The target is EspC, an excreted virulence factor from Nocardia associated with type VII (ESX) secretion. The site is a helical surface of acidic and basic side chains, interspersed with glycines, alanines and a phenylalanine.

Target sequence, possibly one domain of the protein: MADNLEVDPEKLRDSARLTEEAANRMKAVVGTLRATLASLESDSANQPWGNDKQGKKFADGDKGYKKARTNLLDGGDGATKALFDFADGQRDAATLLRNQEWSNTDTFGRRNA

Starting antibody Fv: VH: EVQLQQSGAELVKPGASVKLSCTASGFTYTDYYMHWVKQRPEQGLEWIGRINSLNGRTRYDPKFQGKATITADTSSNSAYLQVSSLTSEDTAVYYCARQGIFDLQNFYWGQGTSVTVSS VL: DIQMTQTTSSLSASLGDRVTISCRASQDISNYLNWYQQKPDGTVKLLIYYTSRLASGVPSRFSGSGSGTDYSLTISNLEQEDVATYFCQQDYRTTWTFGGGTKLEIK

The two are predicted to dock like this:
Amino acid sequence: MADNLEVDPEKLRDSARLTEEAANRMKAVVGTLRATLASLESDSANQPWGNDKQGKKFADGDKGYKKARTNLLDGGDGATKALFDFADGQRDAATLLRNQEWSNTDTFGRRNA
Amino acid sequence: EVQLQQSGAELVKPGASVKLSCTASGFTYTDYYMHWVKQRPEQGLEWIGRINSLNGRTRYDPKFQGKATITADTSSNSAYLQVSSLTSEDTAVYYCARQGIFDLQNFYWGQGTSVTVSS
Amino acid sequence: DIQMTQTTSSLSASLGDRVTISCRASQDISNYLNWYQQKPDGTVKLLIYYTSRLASGVPSRFSGSGSGTDYSLTISNLEQEDVATYFCQQDYRTTWTFGGGTKLEIK
Repeated sequence: MADNLEVDPEKLRDSARLTEEAANRMKAVVGTLRATLASLESDSANQPWGNDKQGKKFADGDKGYKKARTNLLDGGDGATKALFDFADGQRDAATLLRNQEWSNTDTFGRRNA
Repeated sequence: EVQLQQSGAELVKPGASVKLSCTASGFTYTDYYMHWVKQRPEQGLEWIGRINSLNGRTRYDPKFQGKATITADTSSNSAYLQVSSLTSEDTAVYYCARQGIFDLQNFYWGQGTSVTVSS
Repeated sequence: DIQMTQTTSSLSASLGDRVTISCRASQDISNYLNWYQQKPDGTVKLLIYYTSRLASGVPSRFSGSGSGTDYSLTISNLEQEDVATYFCQQDYRTTWTFGGGTKLEIK
């Protein structure tokens, strides 16, 4: 008890599936946002920010909308990959715990493992 | 100005191990993956694996599991690739590549390190 | 796991041409597809990320497109400096897989 946490490797694998589901939902949300913004912004004659100098400054500046949009979408894709990485880590931990359980029940691997 | 500087060319004997380094400079962020890639002319680019800078966790292509070891040293801003039990099939150019975890366009390659395995 | 196929291993074109390099994934990779340029001296750099996003400093004559399993890189108005090998690469989850590469030459 004190040397092993009461962690069920199969429940940890179940948690990994839930993490992947969250990653897939985030991917879908980011994808929908990307598609919606592309649709709204595609008409160069009718851009949402207008075609005057103030509209171009809003969109094209160093702190402008286009750079912020790109950073947000890239950040969303990065977070999605981080969730998949976390799920892989959960599976790796579950595999390690299962292997440690087999080693601990081995006649030569008790206490000494 | 960002740079990934890799260690110099290696000439090694079969059965030995080699440890290659990749040192970063000029980067303003610490959340990255460091990837290692092998290139032989007839086989193109092969991903070996990567290390996560935040938690030190590695992931390998199955072909390199047990063959390659990726480590990092945050104090020297370096990552390392060790390839063991060298054979002629390990003769290649090895690249490091740094990828921002939350900034996909923040992506840079080292210049490559040539490793020649010769008896 | 995810296999990336570039069916054209070598391509020859003239200056000013428009060329298209194809890449196919063995499964849907949700636009997590990058393109790299490797110059003859071995220098590798990112051209396109997330299917169609130009990396910093890459000329606008490069463009990428695709979805699902089918992707392409287009080079418009081919220049001598574009002589290189072009690789696609999937970045779908935590692993990478590269295509076999397409070597571009100027005739």

All structures and effects on binding are computed estimates, untested by experiment. Numbering is sequential along each chain. Binder residues are labeled VH or VL, and unlabeled residues belong to the target.

## Variant 1

In VH I101->W / VL Y49->E, the original isoleucine grazes G78, while the framework tyrosine rests against D74 and hydrogen-bonds to it. The pair is predicted to diminish binding sharply. No reliable pose emerges, so a clash from tryptophan or repulsion between glutamate and D74 remains conjecture.

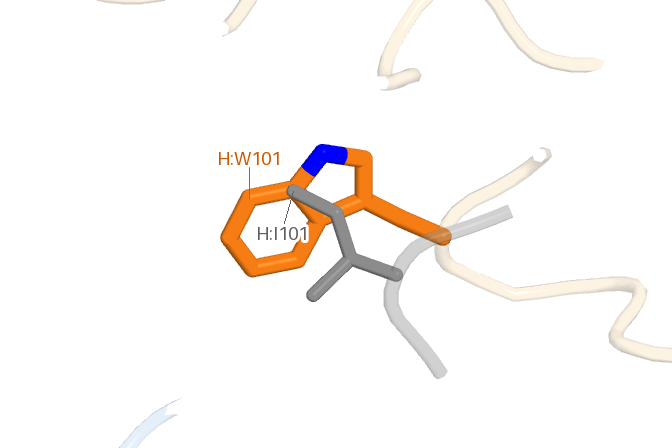
VH I101->W overlaid on the earlier pose, with the old side chain gray and the new orange; target residues, blue in other close-ups, are too distant to draw. The close-ups each come from a single predicted structure, whose polar contacts are dashed; only those that persist from model to model count as bonds in the text.

## Variant 2

VH N52->Y / VL R53->Y / VL R93->N replaces a hydrogen bond to D85, a salt bridge to D74, and salt bridges to E20 and D88, respectively. This variant underperforms in silico. Its placement is uncertain, but losing two arginines that face acids is a plausible cause.

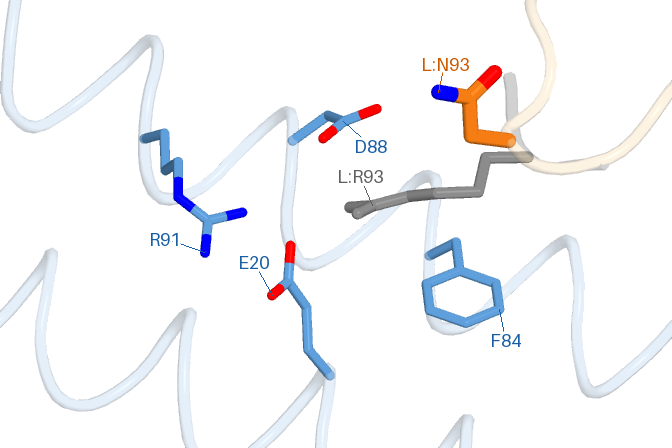
VL R93->N overlaid on the earlier pose, with E20, F84, D88 and R91.

## Variant 3

Both arginines in VH R50->A / VH R57->Q / VH Q99->W form salt bridges with D85, and the glutamine brushes K81. The changes are predicted to destabilize the complex severely. The modeled orientation is unreliable, though D85 probably suffers from losing its positive partners.

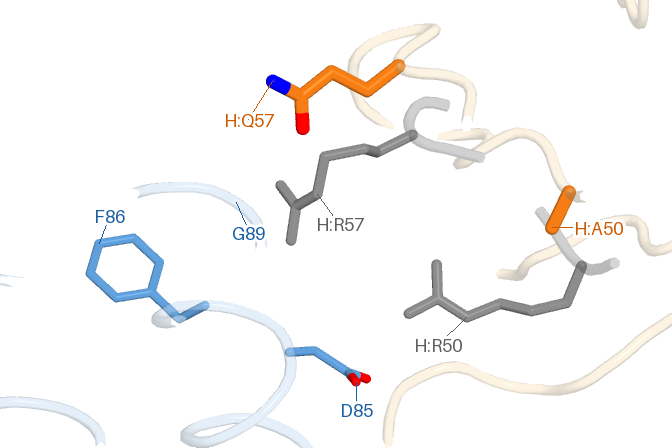
VH R57->Q / VH R50->A with D85, F86 and G89.

## Variant 4

VL D91->W / VL R93->W alters CDR-L3, where the aspartate pairs with K81 and the arginine with E20 and D88. Predicted binding diminishes greatly, and no dependable pose remains. Bulky, neutral rings are presumably poor substitutes for these charge pairs.

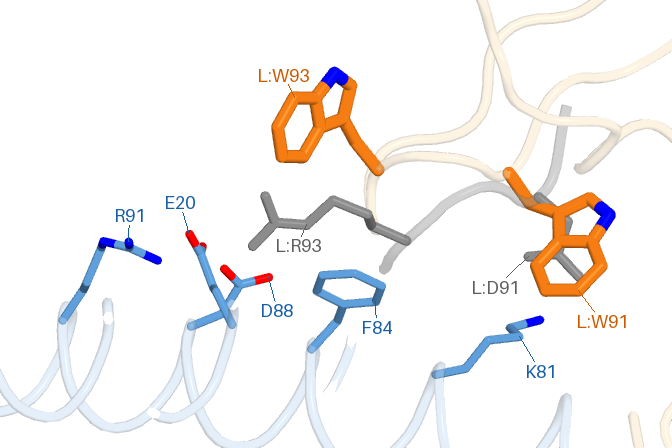
VL R93->W / VL D91->W overlaid on the earlier pose, with E20, K81, F84 and D88.

## Variant 5

In VH L104->G / VL R53->K, the leucine lies against D77, and the arginine pairs with D74 near the like-charged R34. The variant underperforms badly in silico and cannot be placed with confidence. Glycine may sacrifice packing and loosen CDR-H3, while lysine may lack arginine's reach.

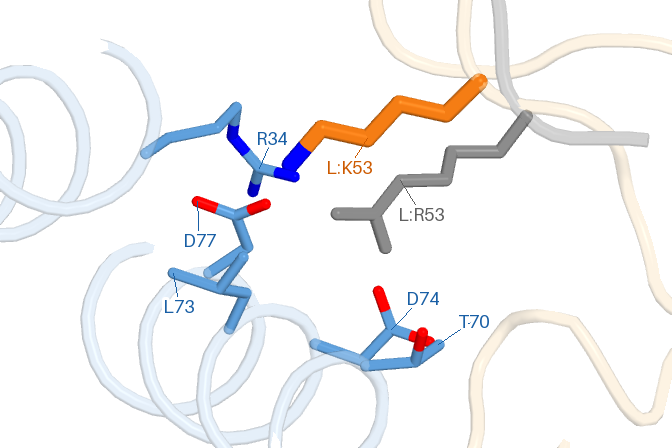
VL R53->K overlaid on the earlier pose, with R34, D74 and D77.

## Variant 6

VH R59->K / VL I29->T exchanges an arginine paired with D88 and an isoleucine with no persistent target contact. Together, the changes are predicted to boost binding, giving the best design so far. VH K59 pairs with D92, while VL T29 stays off the target. Elsewhere, VH Y33 gains a hydrogen bond to D85 and VL R53 a salt bridge to D77, though some packing is lost. The benefit may come from this broader resettling.

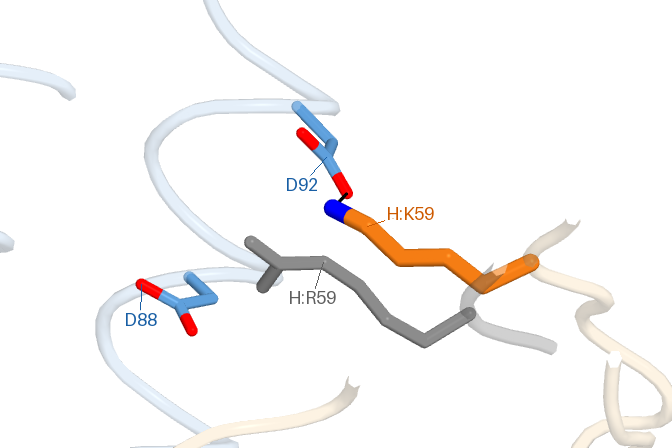
VH R59->K with D88 and D92.

## Variant 7

VL S30->D / VL Y32->D replaces a serine touching K27 and a tyrosine that leans on K81 and hydrogen-bonds to the backbone of D77 and K81. The result outperforms the best design so far in silico, and both changes are kept. VL D30 forms a salt bridge with K27, and VL D32 with K81. An acidic CDR-L1 appears to complement these lysines better than a neutral one.

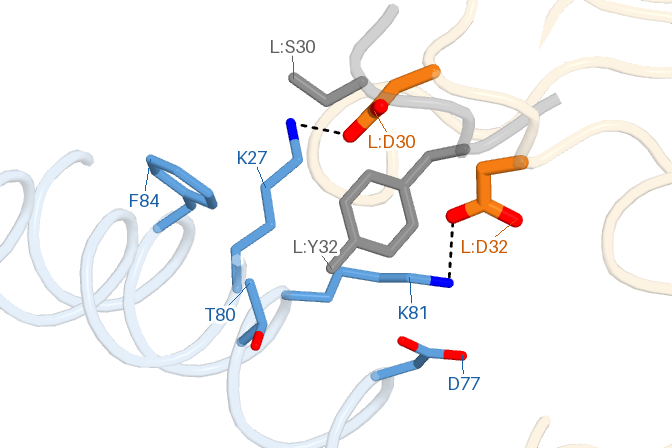
VL Y32->D / VL S30->D with K27, D77 and K81.

## Variant 8

In VH R57->K / VL D32->E, the arginine bridges D85 and D92 and covers G89, while the aspartate pairs with K81. These charge-preserving changes are predicted to destabilize the complex. VL E32 keeps its salt bridge, but VH K57 loses steady contact, suggesting that arginine's broad, branched tip matters beyond its charge.

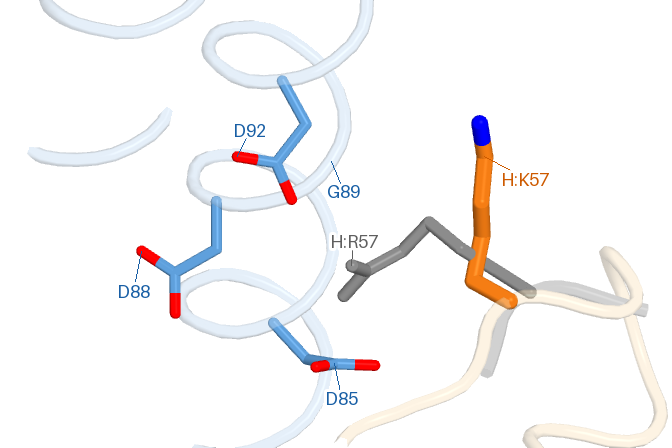
VH R57->K with D85, G89 and D92.

## Variant 9

VH R57->Y / VL D30->S replaces the same arginine between D85 and D92, plus the aspartate paired with K27. In silico, it underperforms by a wide margin. VH Y57 retains only the packing against G89, and VL S30 hydrogen-bonds to K27. Giving up salt bridges on both chains likely explains the drop.

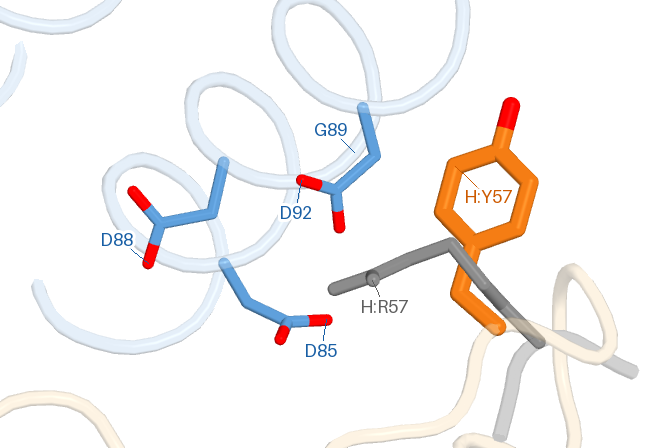
VH R57->Y with D85, G89 and D92.

## Variant 10

Of the residues replaced in VH F107->I / VL Y49->I / VL W96->Y, only the tyrosine steadily contacts the target, at D74. The combination is predicted to stabilize the complex and becomes the best design so far. VL I49 releases D74, VL Y96 grazes K81, and VH I107 makes no lasting contact. VH L104 gains packing against D77 and G78, so CDR-H3 may seat better, although VH N52 and VH R57 lose hydrogen bonds to D85.

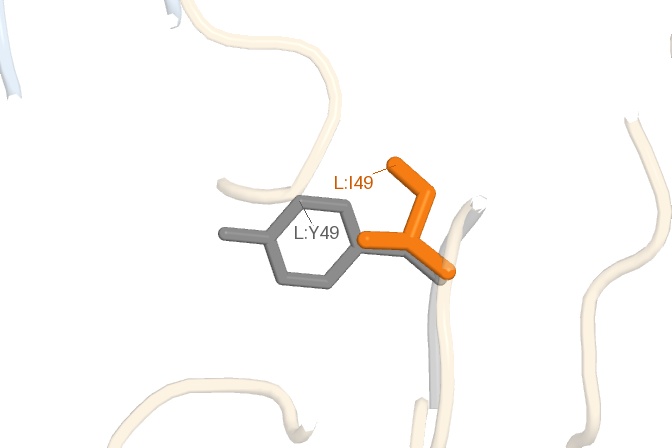
VL Y49->I with the old binder overlaid on the new pose and no target residue near enough to draw.

## Variant 11

VH F102->Y / VL Y96->D involves a phenylalanine lying over G78 and A79 and the tyrosine grazing K81. Predicted binding is essentially unchanged, and neither change is kept. VH Y102 covers the same patch, while VL D96 has no stable target contact. These small target residues seem to leave room for either ring.

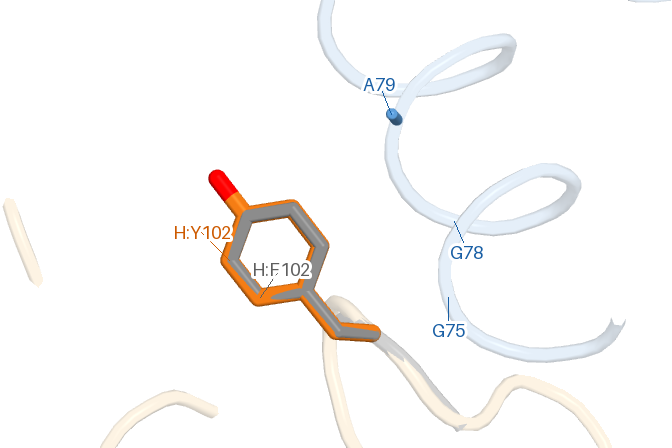
VH F102->Y with G75, G78 and A79.

## Variant 12

In VH N55->G / VH K59->R / VL D32->A, the asparagine has no regular target partner, while the lysine now pairs with D88 and the aspartate with K27. The set is predicted to diminish binding strongly. VH R59 reaches D92, but VH G55 and VL A32 make no steady contact, and neighboring VL contacts with K27 also fall away. A looser hold on K27 may be the main cost.

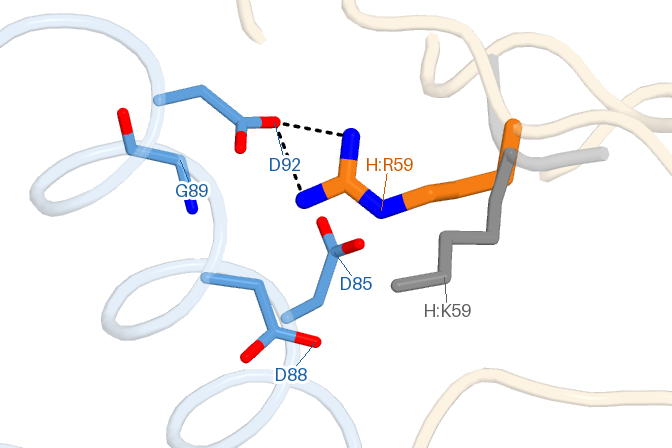
VH K59->R with D85, D88 and D92.

## Variant 13

VH K59->R / VL D30->S restores two starting residues at positions paired with D88 and K27, respectively. The variant underperforms in silico. VH R59 preserves the D88 salt bridge, whereas VL S30 offers K27 only hydrogen bonds. That points to the lost negative charge, though neither change is tested alone.

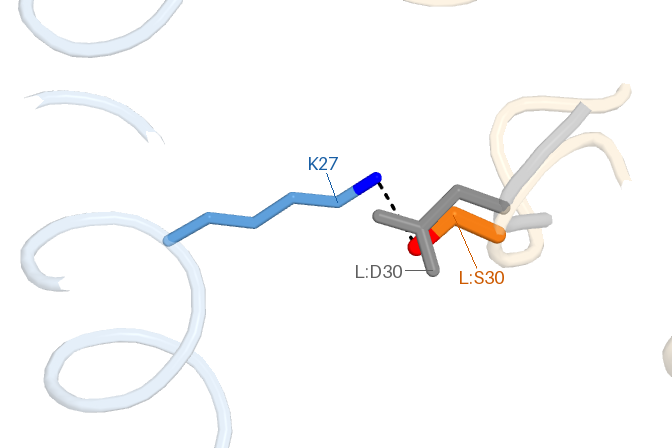
VL D30->S with K27.

## Variant 14

In VH Q105->N / VL T94->D, the glutamine skims D74. The threonine nestles against F84, D85 and D88, hydrogen-bonding to the last. The pair is predicted to destabilize the complex. VH N105 still skims D74, while VL D94 gains a salt bridge to R91 but sits near D88, where repulsion probably outweighs the gain.

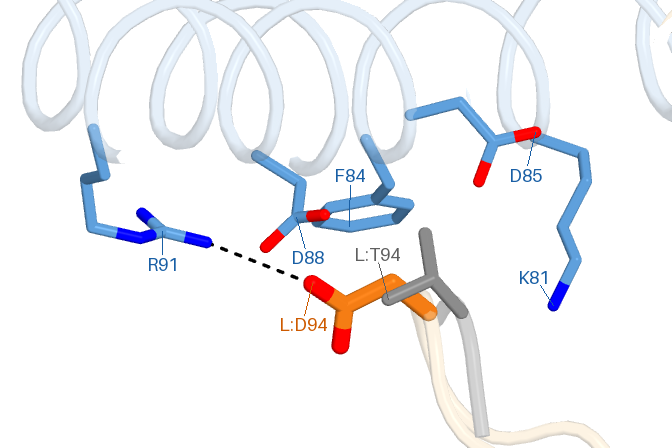
VL T94->D with F84, D85, D88 and R91.

## Variant 15

VH Y33->E / VH Q105->R / VL Y50->R introduces charges at positions that rest on K81, brush D74 and rest on K27, respectively. Predicted binding diminishes steeply. VH R105 pairs with D74, but VH E33 lands near D85 and VL R50 near K27. Trading aromatic packing for like-charge repulsion likely overwhelms the new salt bridge.

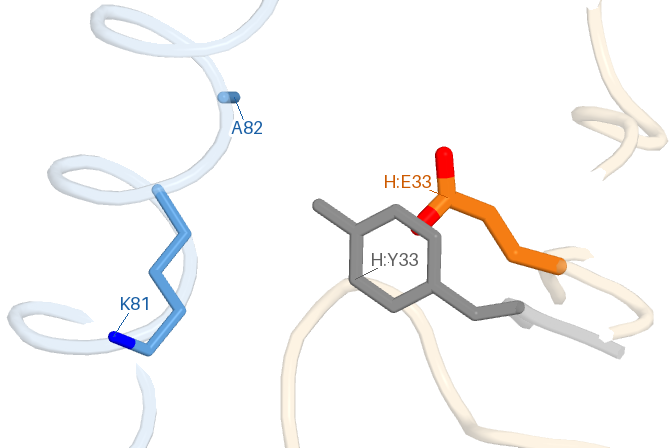
VH Y33->E with K81 and A82.

## Variant 16

VH F102->Y / VL T94->L changes the ring over G78 and A79 and the threonine against F84, D85 and D88. This variant greatly underperforms in silico. VH Y102 keeps only A79, and VL L94 meets K81 and D85 without a hydrogen bond to D88. Because the same tyrosine appears tolerated in variant 11, leucine is the likelier cause.

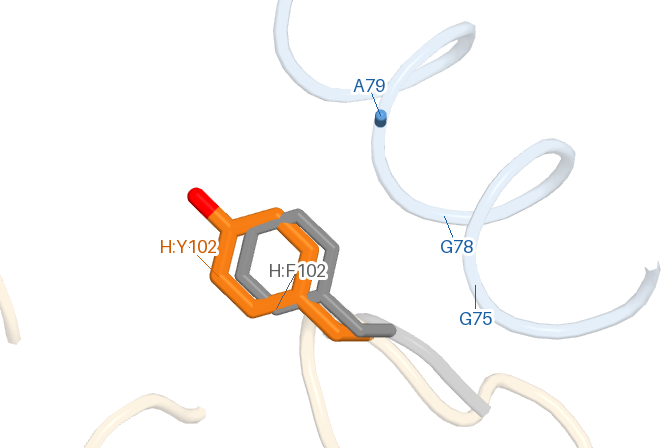
VH F102->Y with G75, G78 and A79.

## Variant 17

In VL R93->Y / VL T94->K, the arginine pairs with E20, lies against F84 and makes a backbone hydrogen bond with K81, while the threonine contacts F84, D85 and D88. The changes are predicted to destabilize the complex markedly. With no trustworthy pose, a lost E20 salt bridge and a poorly fitting lysine are only possible explanations.

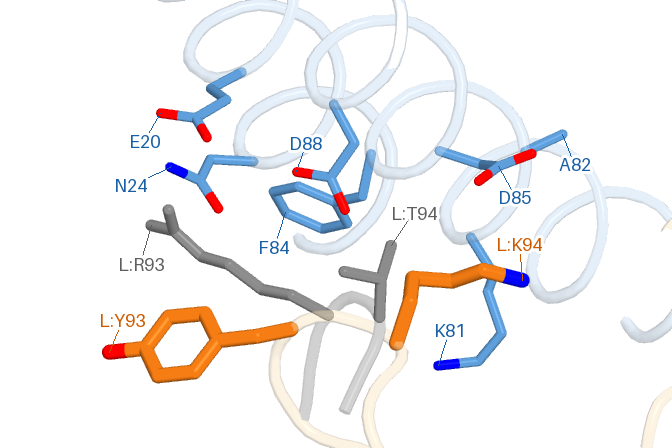
VL R93->Y / VL T94->K overlaid on the earlier pose, with E20, F84, D85 and D88.

## The resulting design

Variant 10 is the overall best, carrying VH R59->K / VH F107->I / VL I29->T / VL S30->D / VL Y32->D / VL Y49->I / VL W96->Y. It far outperforms the starting design in silico, and its interface is modeled with moderate confidence.

Final sequence: VH: EVQLQQSGAELVKPGASVKLSCTASGFTYTDYYMHWVKQRPEQGLEWIGRINSLNGRTKYDPKFQGKATITADTSSNSAYLQVSSLTSEDTAVYYCARQGIFDLQNIYWGQGTSVTVSS VL: DIQMTQTTSSLSASLGDRVTISCRASQDTDNDLNWYQQKPDGTVKLLIIYTSRLASGVPSRFSGSGSGTDYSLTISNLEQEDVATYFCQQDYRTTYTFGGGTKLEIK

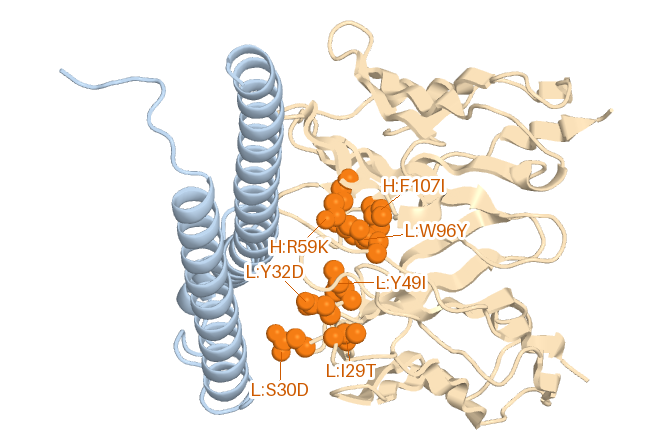
The final complex, with the target pale blue, the binder pale orange and side chains that differ from the start as orange spheres.

The predictions favor matching charge patch by patch, although individual roles are inferred because changes always come in groups. Aspartates at VL 30, 32 and 91 suit K27 and K81. The target's acids favor arginines at VH 50 and 57 and lysine at VH 59, facing D85, D92 and D88, along with VL R93 at E20 and VL R53 at D77.

Between these charges, the models favor an aromatic ring at VH 102 over G78 and A79, leucine at VH 104, and tyrosines at VH 33 and VL 50 against the target's lysines. VL 94 fares best as a small, neutral threonine that hydrogen-bonds to D88.

The predictions argue against replacing salt-bridging residues with bulky aromatics, neutralizing the CDR-L1 aspartates, enlarging or charging VL 94, and adding charges beside like ones. Even arginine and lysine appear to need choosing position by position.